# Side-chain swaps in a minibinder against a DUF5659 protein

The target was a DUF5659 domain-containing protein, or possibly one domain of it, from a spirochete endosymbiont of Olavius algarvensis.

Target sequence: MEPIQTDSIQEHSIRTSDFYEAAYYLSEGIPPEEITCRHLNKNIICDFYFDPRQIGSHQFNYHSSQAIVNLLAFRRSYAEVLTCANQAKREYRKGQKSASYGE

Starting minibinder, 93 residues: QKELSKEEVIEQMKLFLKNVGKEFPLDEAIQHLIYSVVYYLVEADGVSDEDWAEYEAVIRDYALANGSSEETADEYARKMSELRARVEAEKAQ

Predicted complex (target, then binder):
């Protein structure tokens, strides 16, 4: 699979570091387009990016307490979000280790 | 799914900007809101032009209050109107 175009996220992309929010979107059948990591203090934070056209009203619904989920679908989606985040963190740490050696 | 009153939609738009604006730049938070609330309002159906104008004003006023120029704030409102037209056209297909 070719990588997602990475020179910039379109100004309309939806991003979140909230795993519950990302799991909600995934439980609705909307996978993230990209996952990136960054440092915040001593922690590694993952950002999940979604196509706003696929998200539609879901972001507003989530933040206005109107999101309703199938419990089993959400549980499975949350597990997948954790798996994806752990993999993204692993790859991010690998890049950090390579950069550190190159100092 | 319960429909929100106009006052509740406005309240939730402001809360959205407060919450998302804490984590992300102003421009990004505003564009996220424009996209998701337009889809919400079109799905709700029957939202009057007068109410749409009030929702656009919430976005414009927030941008101004947070340091955007009048030109930029007007552009956000125009973007919301353009997206409304596009989403309504998509729904009609």
């Amino acid at each position: 699979m070719e990588p997602i175009q990475t020179d910039s996220i379109q100004e309309h992309s939806i991003r979140t570091s909230d795993f519950y929010e990302a799991a909600y979107y995934l439980s609705e059948g909307i996978p993230p387009e990209e996952i990136t990591c960054r440092h915040l203090n001593k922690n590694i934070i993952c950002d999940f990016y979604f196509d706003p056209r696929q998200i539609g009203s879901h972001q507003f619904n989530y933040h206005s307490s109107q999101a309703i989920v199938n419990l089993l679908a959400f549980r499975r989606s949350y597990a997948e979000v954790l798996t994806c985040a752990n993999q993204a963190k692993r790859e991010y740490r690998k890049g950090q280790k390579s950069a550190s050696y190159g100092e | 799914q319960k429909e929100l009153s106009k006052e509740e939609v406005i309240e939730q738009m402001k809360l959205f900007l407060k919450n998302v604006g804490k984590e992300f730049p102003l421009d990004e938070a505003i564009q996220h809101l424009i996209y998701s609330v337009v889809y919400y309002l079109v799905e709700a159906d029957g939202v009057s032009d007068e109410d749409w104008a009030e929702y656009e004003a919430v976005i414009r006023d927030y941008a101004l209050a947070n340091g955007s120029s009048e030109e930029t704030a007007d552009e956000y409102a125009r973007k919301m109107s353009e997206l409304r037209a596009r989403v309504e056209a998509e729904k009609a297909q």

The site combined a helical stretch of the target, including Pro52, Arg53, Ser57, Gln59, Phe60, His63 and Ser64, with strand residues Ile14 and Arg15 and loop residues Gly56 and Gln66. The binder met it mainly with its first two helices.

All complexes here were modelled, so the structures and binding outcomes are predictions rather than measurements. Each mutant was built from and compared with the template, the best design up to that point.

## Tyr40Asp

Tyr40Asp was classified as strongly affinity-reducing in the prediction. Tyr40, on the binder's second helix, had rested against target Phe60, and with aspartate the model found no convincing way to dock the binder. A short, charged side chain is probably a poor substitute for a ring beside an aromatic surface. The starting design remained the template.

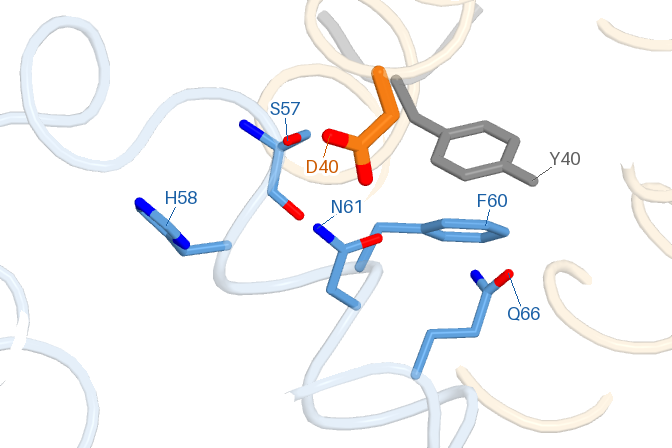
Tyr40Asp laid onto the earlier pose near target Ser57, Phe60 and Gln66, with the old side chain gray, the new one orange and target residues blue. Here and below, any dashes link polar atoms that lie close in one sampled model; the text follows the consensus of the predictions, so the two can differ.

## Leu33Tyr

From what the model said, Leu33Tyr likely diminished binding. Leu33, also on the second helix, had touched target Phe60, whereas tyrosine made no consistent target contact. Binder Tyr39 traded target Ser57 for Pro52 and Arg53. The longer, rigid side chain may not have fitted where leucine did, and the swap was dropped.

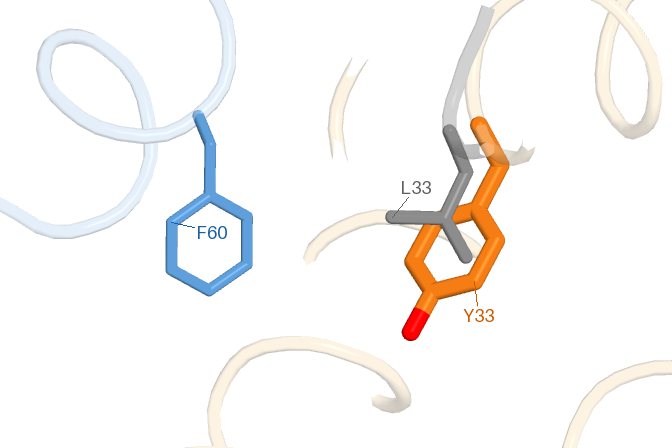
Leu33Tyr beside target Phe60.

## Phe24Glu

Phe24Glu appeared detrimental to predicted binding. Phe24, in the loop between the binder's first two helices, had lain against target Arg15. Glutamate kept that contact and added a salt bridge, but binder His32 lost its hydrogen bond to target Gln59. Since binder Glu28 already paired with Arg15, a second acid may have been worth less than an aromatic face. Phe24 stayed.

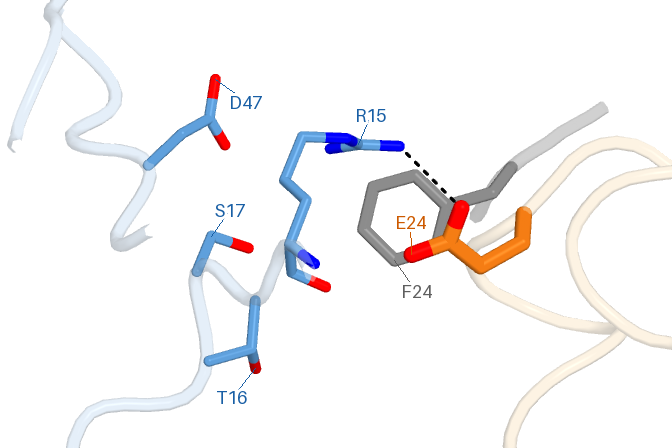
Phe24Glu with target Arg15, Thr16, Ser17 and Asp47.

## Tyr39Lys

The predicted outcome for Tyr39Lys was a loss of affinity. Lysine reached the same target residues from the second helix, Gly56 and Ser57, but the binder shifted and its His32 no longer hydrogen-bonded to target Gln59. Glycine leaves an open patch that a flat ring can cover, and a flexible, charged chain probably covered it less well. The template was unchanged.

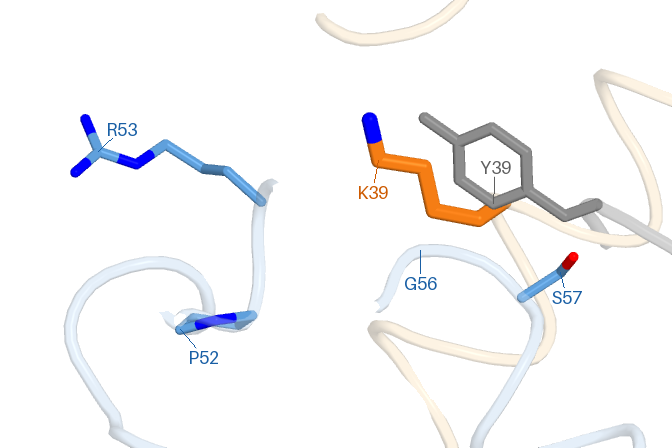
Tyr39Lys near target Pro52, Arg53, Gly56 and Ser57.

## Gln12Ile and Pro25Ala

For Gln12Ile with Pro25Ala, the model expected binding to fall. Ile12, on the first helix, met target Phe60 and Ser64 as glutamine had. Loop residue Pro25 had only grazed target Arg15, and alanine made no lasting contact. Binder Met13 and Leu33 both came away from target Phe60, which might explain the decline. Neither swap could be blamed individually, and neither was kept.

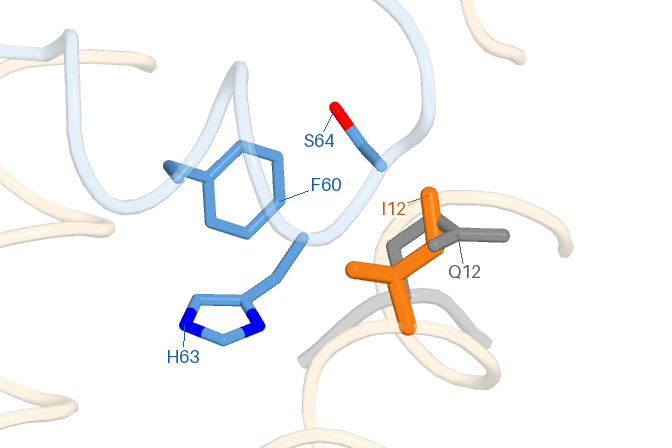
Gln12Ile with target Phe60, His63 and Ser64.

## Phe16Met

Phe16Met was classified as affinity-enhancing in the model. Phe16, on the first helix, had pressed against target Gln59, Phe60 and His63, while methionine held Gln59 and His63. Binder Tyr39 gained target Arg53, although other contacts lapsed, including binder Met13 with target Phe60. A slimmer, more flexible side chain may have let the helices settle more comfortably, even while touching less. This mutant became the template.

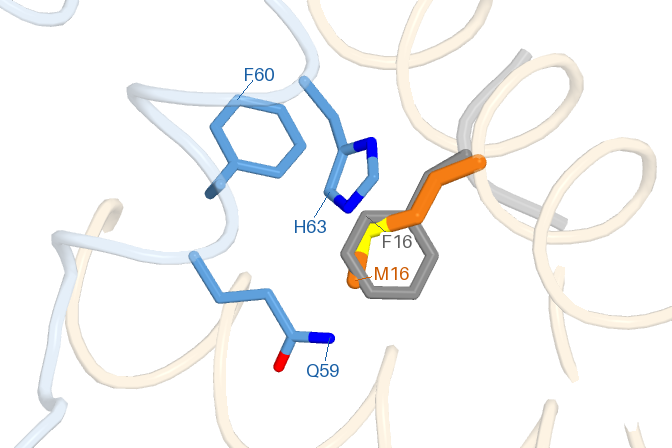
Phe16Met against target Gln59, Phe60 and His63.

## Lys2Leu and Tyr35His

The model suggested that Lys2Leu with Tyr35His likely weakened binding. Lys2, near the binder's N-terminus, had brushed target Gln66, and leucine found no stable partner. Tyr35, on the second helix, had leaned on target Pro52, but histidine only skimmed Pro52 and Ile14. Aromatic rings stack well on proline, so a smaller, more polar ring was a plausible cost, though the swaps were not separated. Both were discarded.

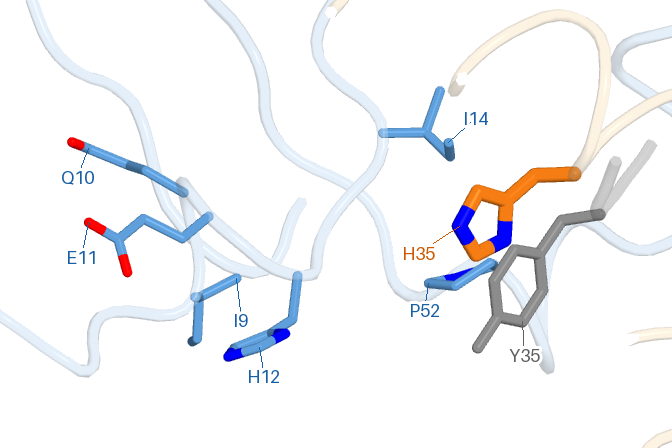
Tyr35His near target Ile14 and Pro52.

## Gln12Asn

Gln12Asn appeared beneficial to predicted binding. Asparagine kept the contacts with target Phe60 and Ser64 while being one carbon shorter. Further along the first helix, binder Asn19 gained a hydrogen bond to target His63, and binder Val20 touched that residue again. The shorter amide may have allowed a closer approach while remaining polar beside the serine. It joined Met16 in the template.

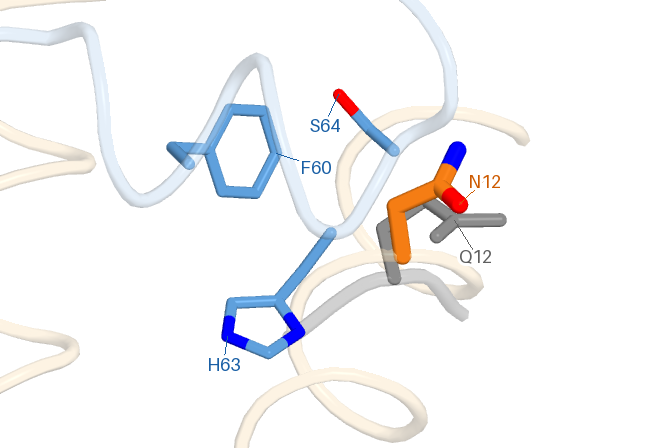
Gln12Asn with target Phe60, His63 and Ser64.

## Ser36Ala and Val37Leu

For Ser36Ala with Val37Leu, the predicted outcome was a gain of affinity. These neighbours on the second helix kept their target partners, Gln59 and Phe60 for position 36 and Phe60 for position 37. Binder Tyr39 regained target Arg53, while binder Asn19 and Val20 let go of target His63.

Alanine sheds a hydroxyl that can be costly to bury, leucine offers a larger nonpolar surface, and both favor helices more than the residues they replaced. Any of these effects could have helped, so the credit belonged to the pair. Both swaps entered the template.

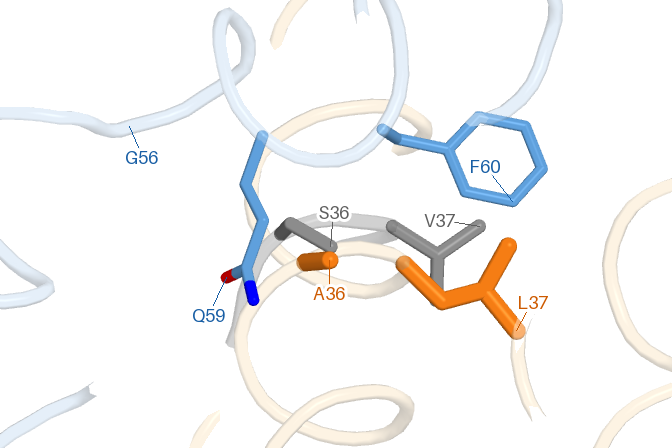
Ser36Ala and Val37Leu facing target Gly56, Gln59 and Phe60.

## Tyr40Met

For Tyr40Met, the model expected binding to fall sharply. In this template, Tyr40 touched target Phe60 and Gln66 and hydrogen-bonded to the latter. Methionine kept Phe60 and reached Ser57 but lost Gln66. The binder moved, and its Leu4 also left target Gln66. Together with the aspartate result, this suggested that the position needed tyrosine's ring and hydroxyl, beyond nonpolar bulk alone. Tyr40 stayed.

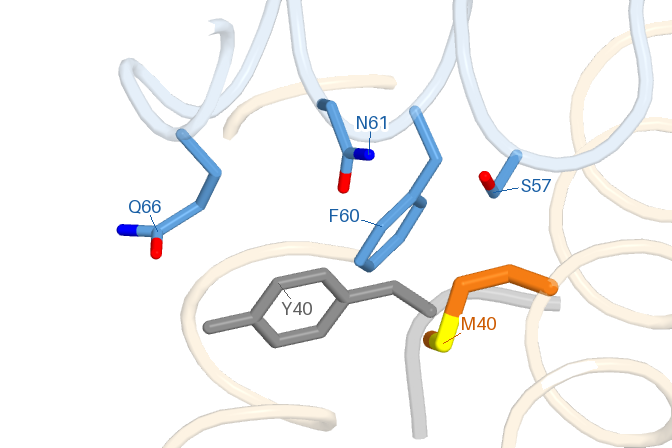
Tyr40Met near target Ser57, Phe60 and Gln66.

## Leu15Gln and Tyr39Val

Leu15Gln with Tyr39Val was classed as strongly affinity-reducing by the model. Binder Leu15, on the first helix, had only fleeting contact with target His63, whereas Tyr39 now spanned target Pro52, Arg53 and Gly56. The mutant had no reliable docked arrangement. Losing the tyrosine seemed the likelier cause, but this pair alone could not establish that. Neither swap was adopted.

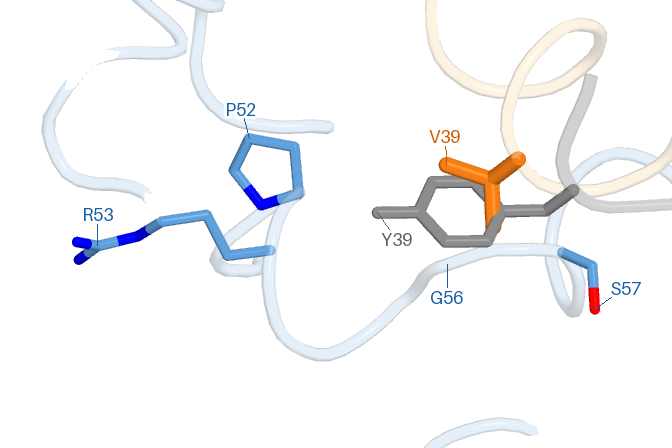
Tyr39Val near target Pro52, Arg53, Gly56 and Ser57.

## Met16Phe

From what the model said, Met16Phe likely diminished binding greatly. The restored ring added target Phe60 to methionine's contacts with Gln59 and His63, but the binder shifted. Its first helix gained contacts around target His63 and Ser64, while its Phe24, Glu28 and His32 lost their packing on target Thr16, Arg15 and Ile14, respectively. The bulkier residue seemed to tip the binder away from the strand. Met16 was retained.

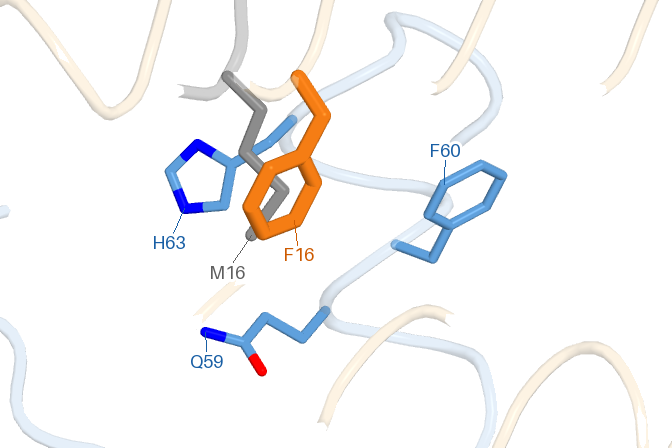
Met16Phe against target Gln59, Phe60 and His63.

## His32Arg

His32Arg appeared highly detrimental to predicted binding. His32, on the second helix, had nestled against target Ile14 and Arg15. Arginine hydrogen-bonded to the backbone of Arg15 but brought two positive charges together. The binder moved, and its Glu28 and Phe24 stopped packing on the target strand. Repulsion and extra length probably outweighed the new bond, and the swap was rejected.

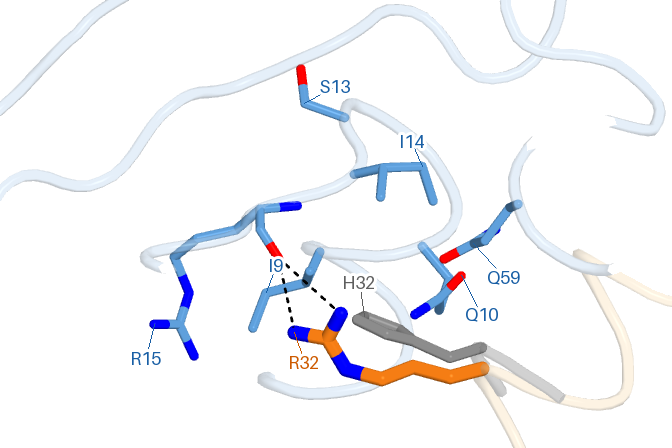
His32Arg near target Ile14, Arg15 and Gln59.

## Tyr39Thr

The predicted outcome for Tyr39Thr was a large loss of affinity. The model could not place this mutant with confidence. Threonine carries a hydroxyl, as tyrosine does, but it was probably too short to cover target Pro52, Arg53 and Gly56, and its branching near the backbone suits a helix poorly. The template kept Tyr39.

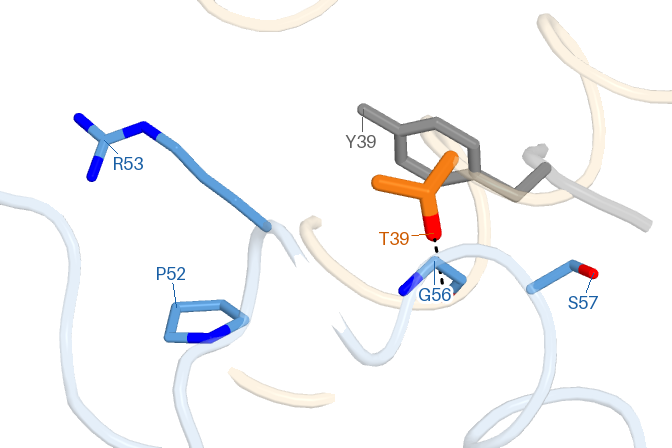
Tyr39Thr near target Pro52, Arg53, Gly56 and Ser57.

## Leu15Gln and Arg86Val

For Leu15Gln with Arg86Val, the model expected binding to drop steeply. Gln15 grazed target His63 just as leucine had. On the fourth helix, valine removed the positive charge that Arg86 had held near target Arg53, but made no regular contact itself. Binder Met13 and Leu33 lost target Phe60, and binder Tyr40 lost its hydrogen bond to target Gln66. Contacts at the swapped positions did not explain these losses, and the pair was set aside.

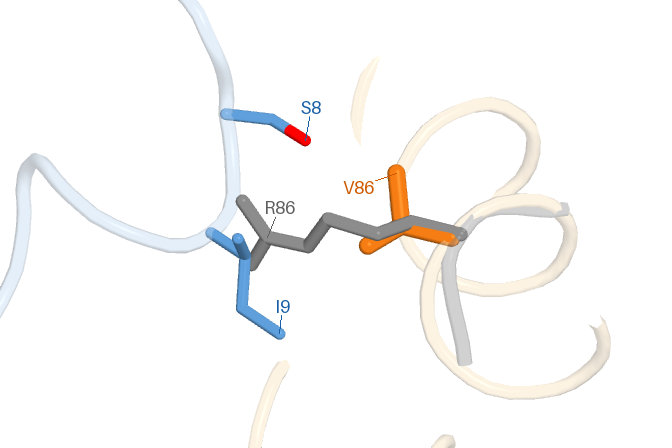
Arg86Val near target Ser8 and Ile9, with the old binder laid onto the new pose.

## Tyr39Val

On its own, Tyr39Val was classified as strongly affinity-reducing in the prediction. Again no dependable complex emerged, so this swap was sufficient to reproduce the earlier result without Leu15Gln. Like threonine, valine probably lacked the reach to cover target Pro52, Arg53 and Gly56. It was not carried forward.

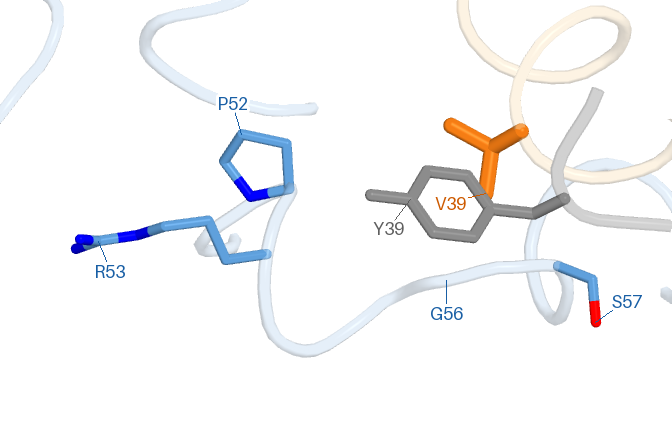
Tyr39Val with target Pro52, Arg53, Gly56 and Ser57.

## Tyr35Thr and Val87Ala

According to the model, Tyr35Thr with Val87Ala likely weakened binding a great deal. Threonine still touched target Pro52, and position 87, on the fourth helix, had no persistent target contact before or after. The binder shifted, gaining contacts at target His63 and Ser64 and losing packing at Arg15, Thr16 and Gln66. A smaller surface against the proline could have been responsible, but so could a change within the binder's fold. The template stood.

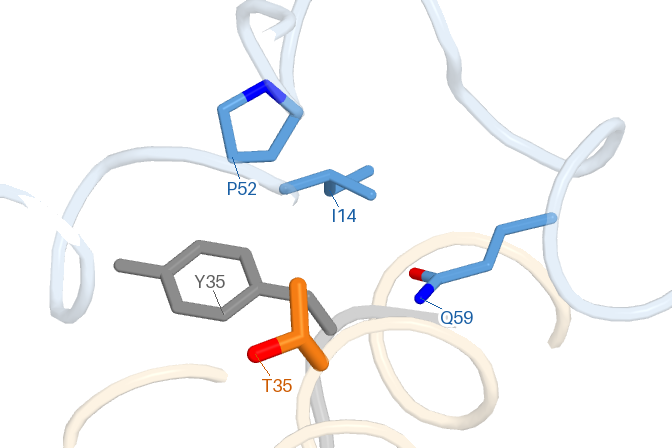
Tyr35Thr near target Ile14, Pro52 and Gln59.

## Met16Phe and Arg86Val

Met16Phe with Arg86Val appeared very detrimental to predicted binding. Phe16 again reached target Phe60, and Val86 removed the like charge near target Arg53 without finding a partner. The binder shifted much as it had with Met16Phe alone, losing packing at target Arg15 and Thr16. Removing the charge therefore offered no rescue, and neither swap was kept.

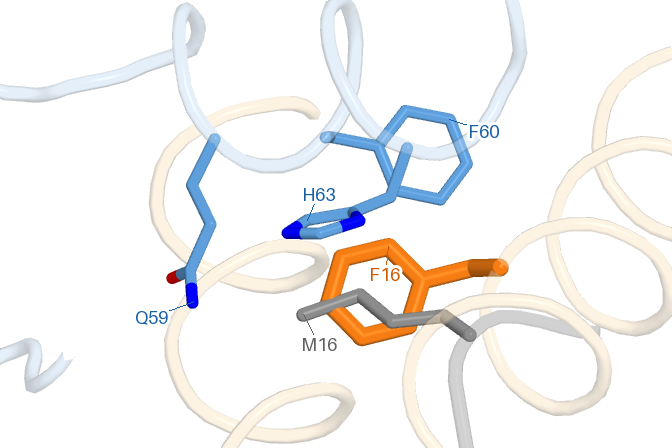
Met16Phe beside target Gln59, Phe60 and His63.

## The resulting design

The best design carried Gln12Asn, Phe16Met, Ser36Ala and Val37Leu. It was predicted to bind far better than the starting design, with a confidently modelled interface.

Final sequence: QKELSKEEVIENMKLMLKNVGKEFPLDEAIQHLIYALVYYLVEADGVSDEDWAEYEAVIRDYALANGSSEETADEYARKMSELRARVEAEKAQ

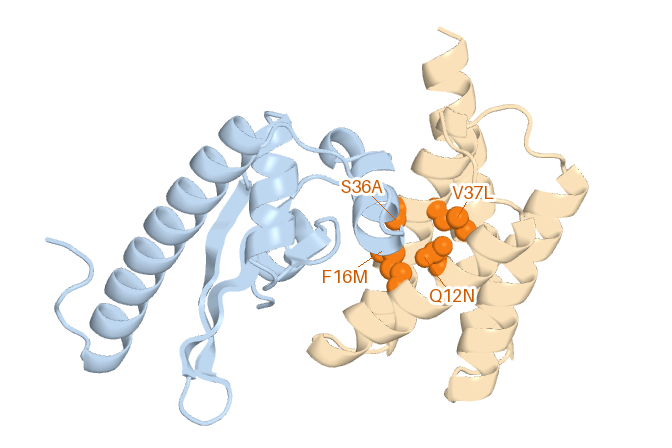
The whole final complex, with the target pale blue, the binder pale orange and side chains that differ from the start as orange spheres.

## What this target wants from a binder

The predictions favored a close, largely nonpolar fit around target Phe60, supplied by binder Met13, Leu33, Ala36, Leu37 and Tyr40, with Ala36 and Leu37 tested only together. On the first helix they preferred a short amide at 12 and flexible methionine at 16.

Tyrosines were favored at binder position 39, over target Pro52, Arg53 and Gly56, and at 40, linking target Phe60 and Gln66. Tyr35 against target Pro52 also seemed worth keeping, although it was changed only in pairs. Around target Arg15, the favored arrangement was an aromatic ring at binder position 24, an acid at the untested 28, and histidine at 32.

The predictions argued against replacing Tyr39 or Tyr40 with smaller or charged residues, putting rings at 16 or 33, and adding positive charge beside target Arg15. An extra salt bridge or hydrogen bond did not guarantee a predicted gain, and shifts that gave up the target strand for contacts near His63 and Ser64 consistently fared poorly.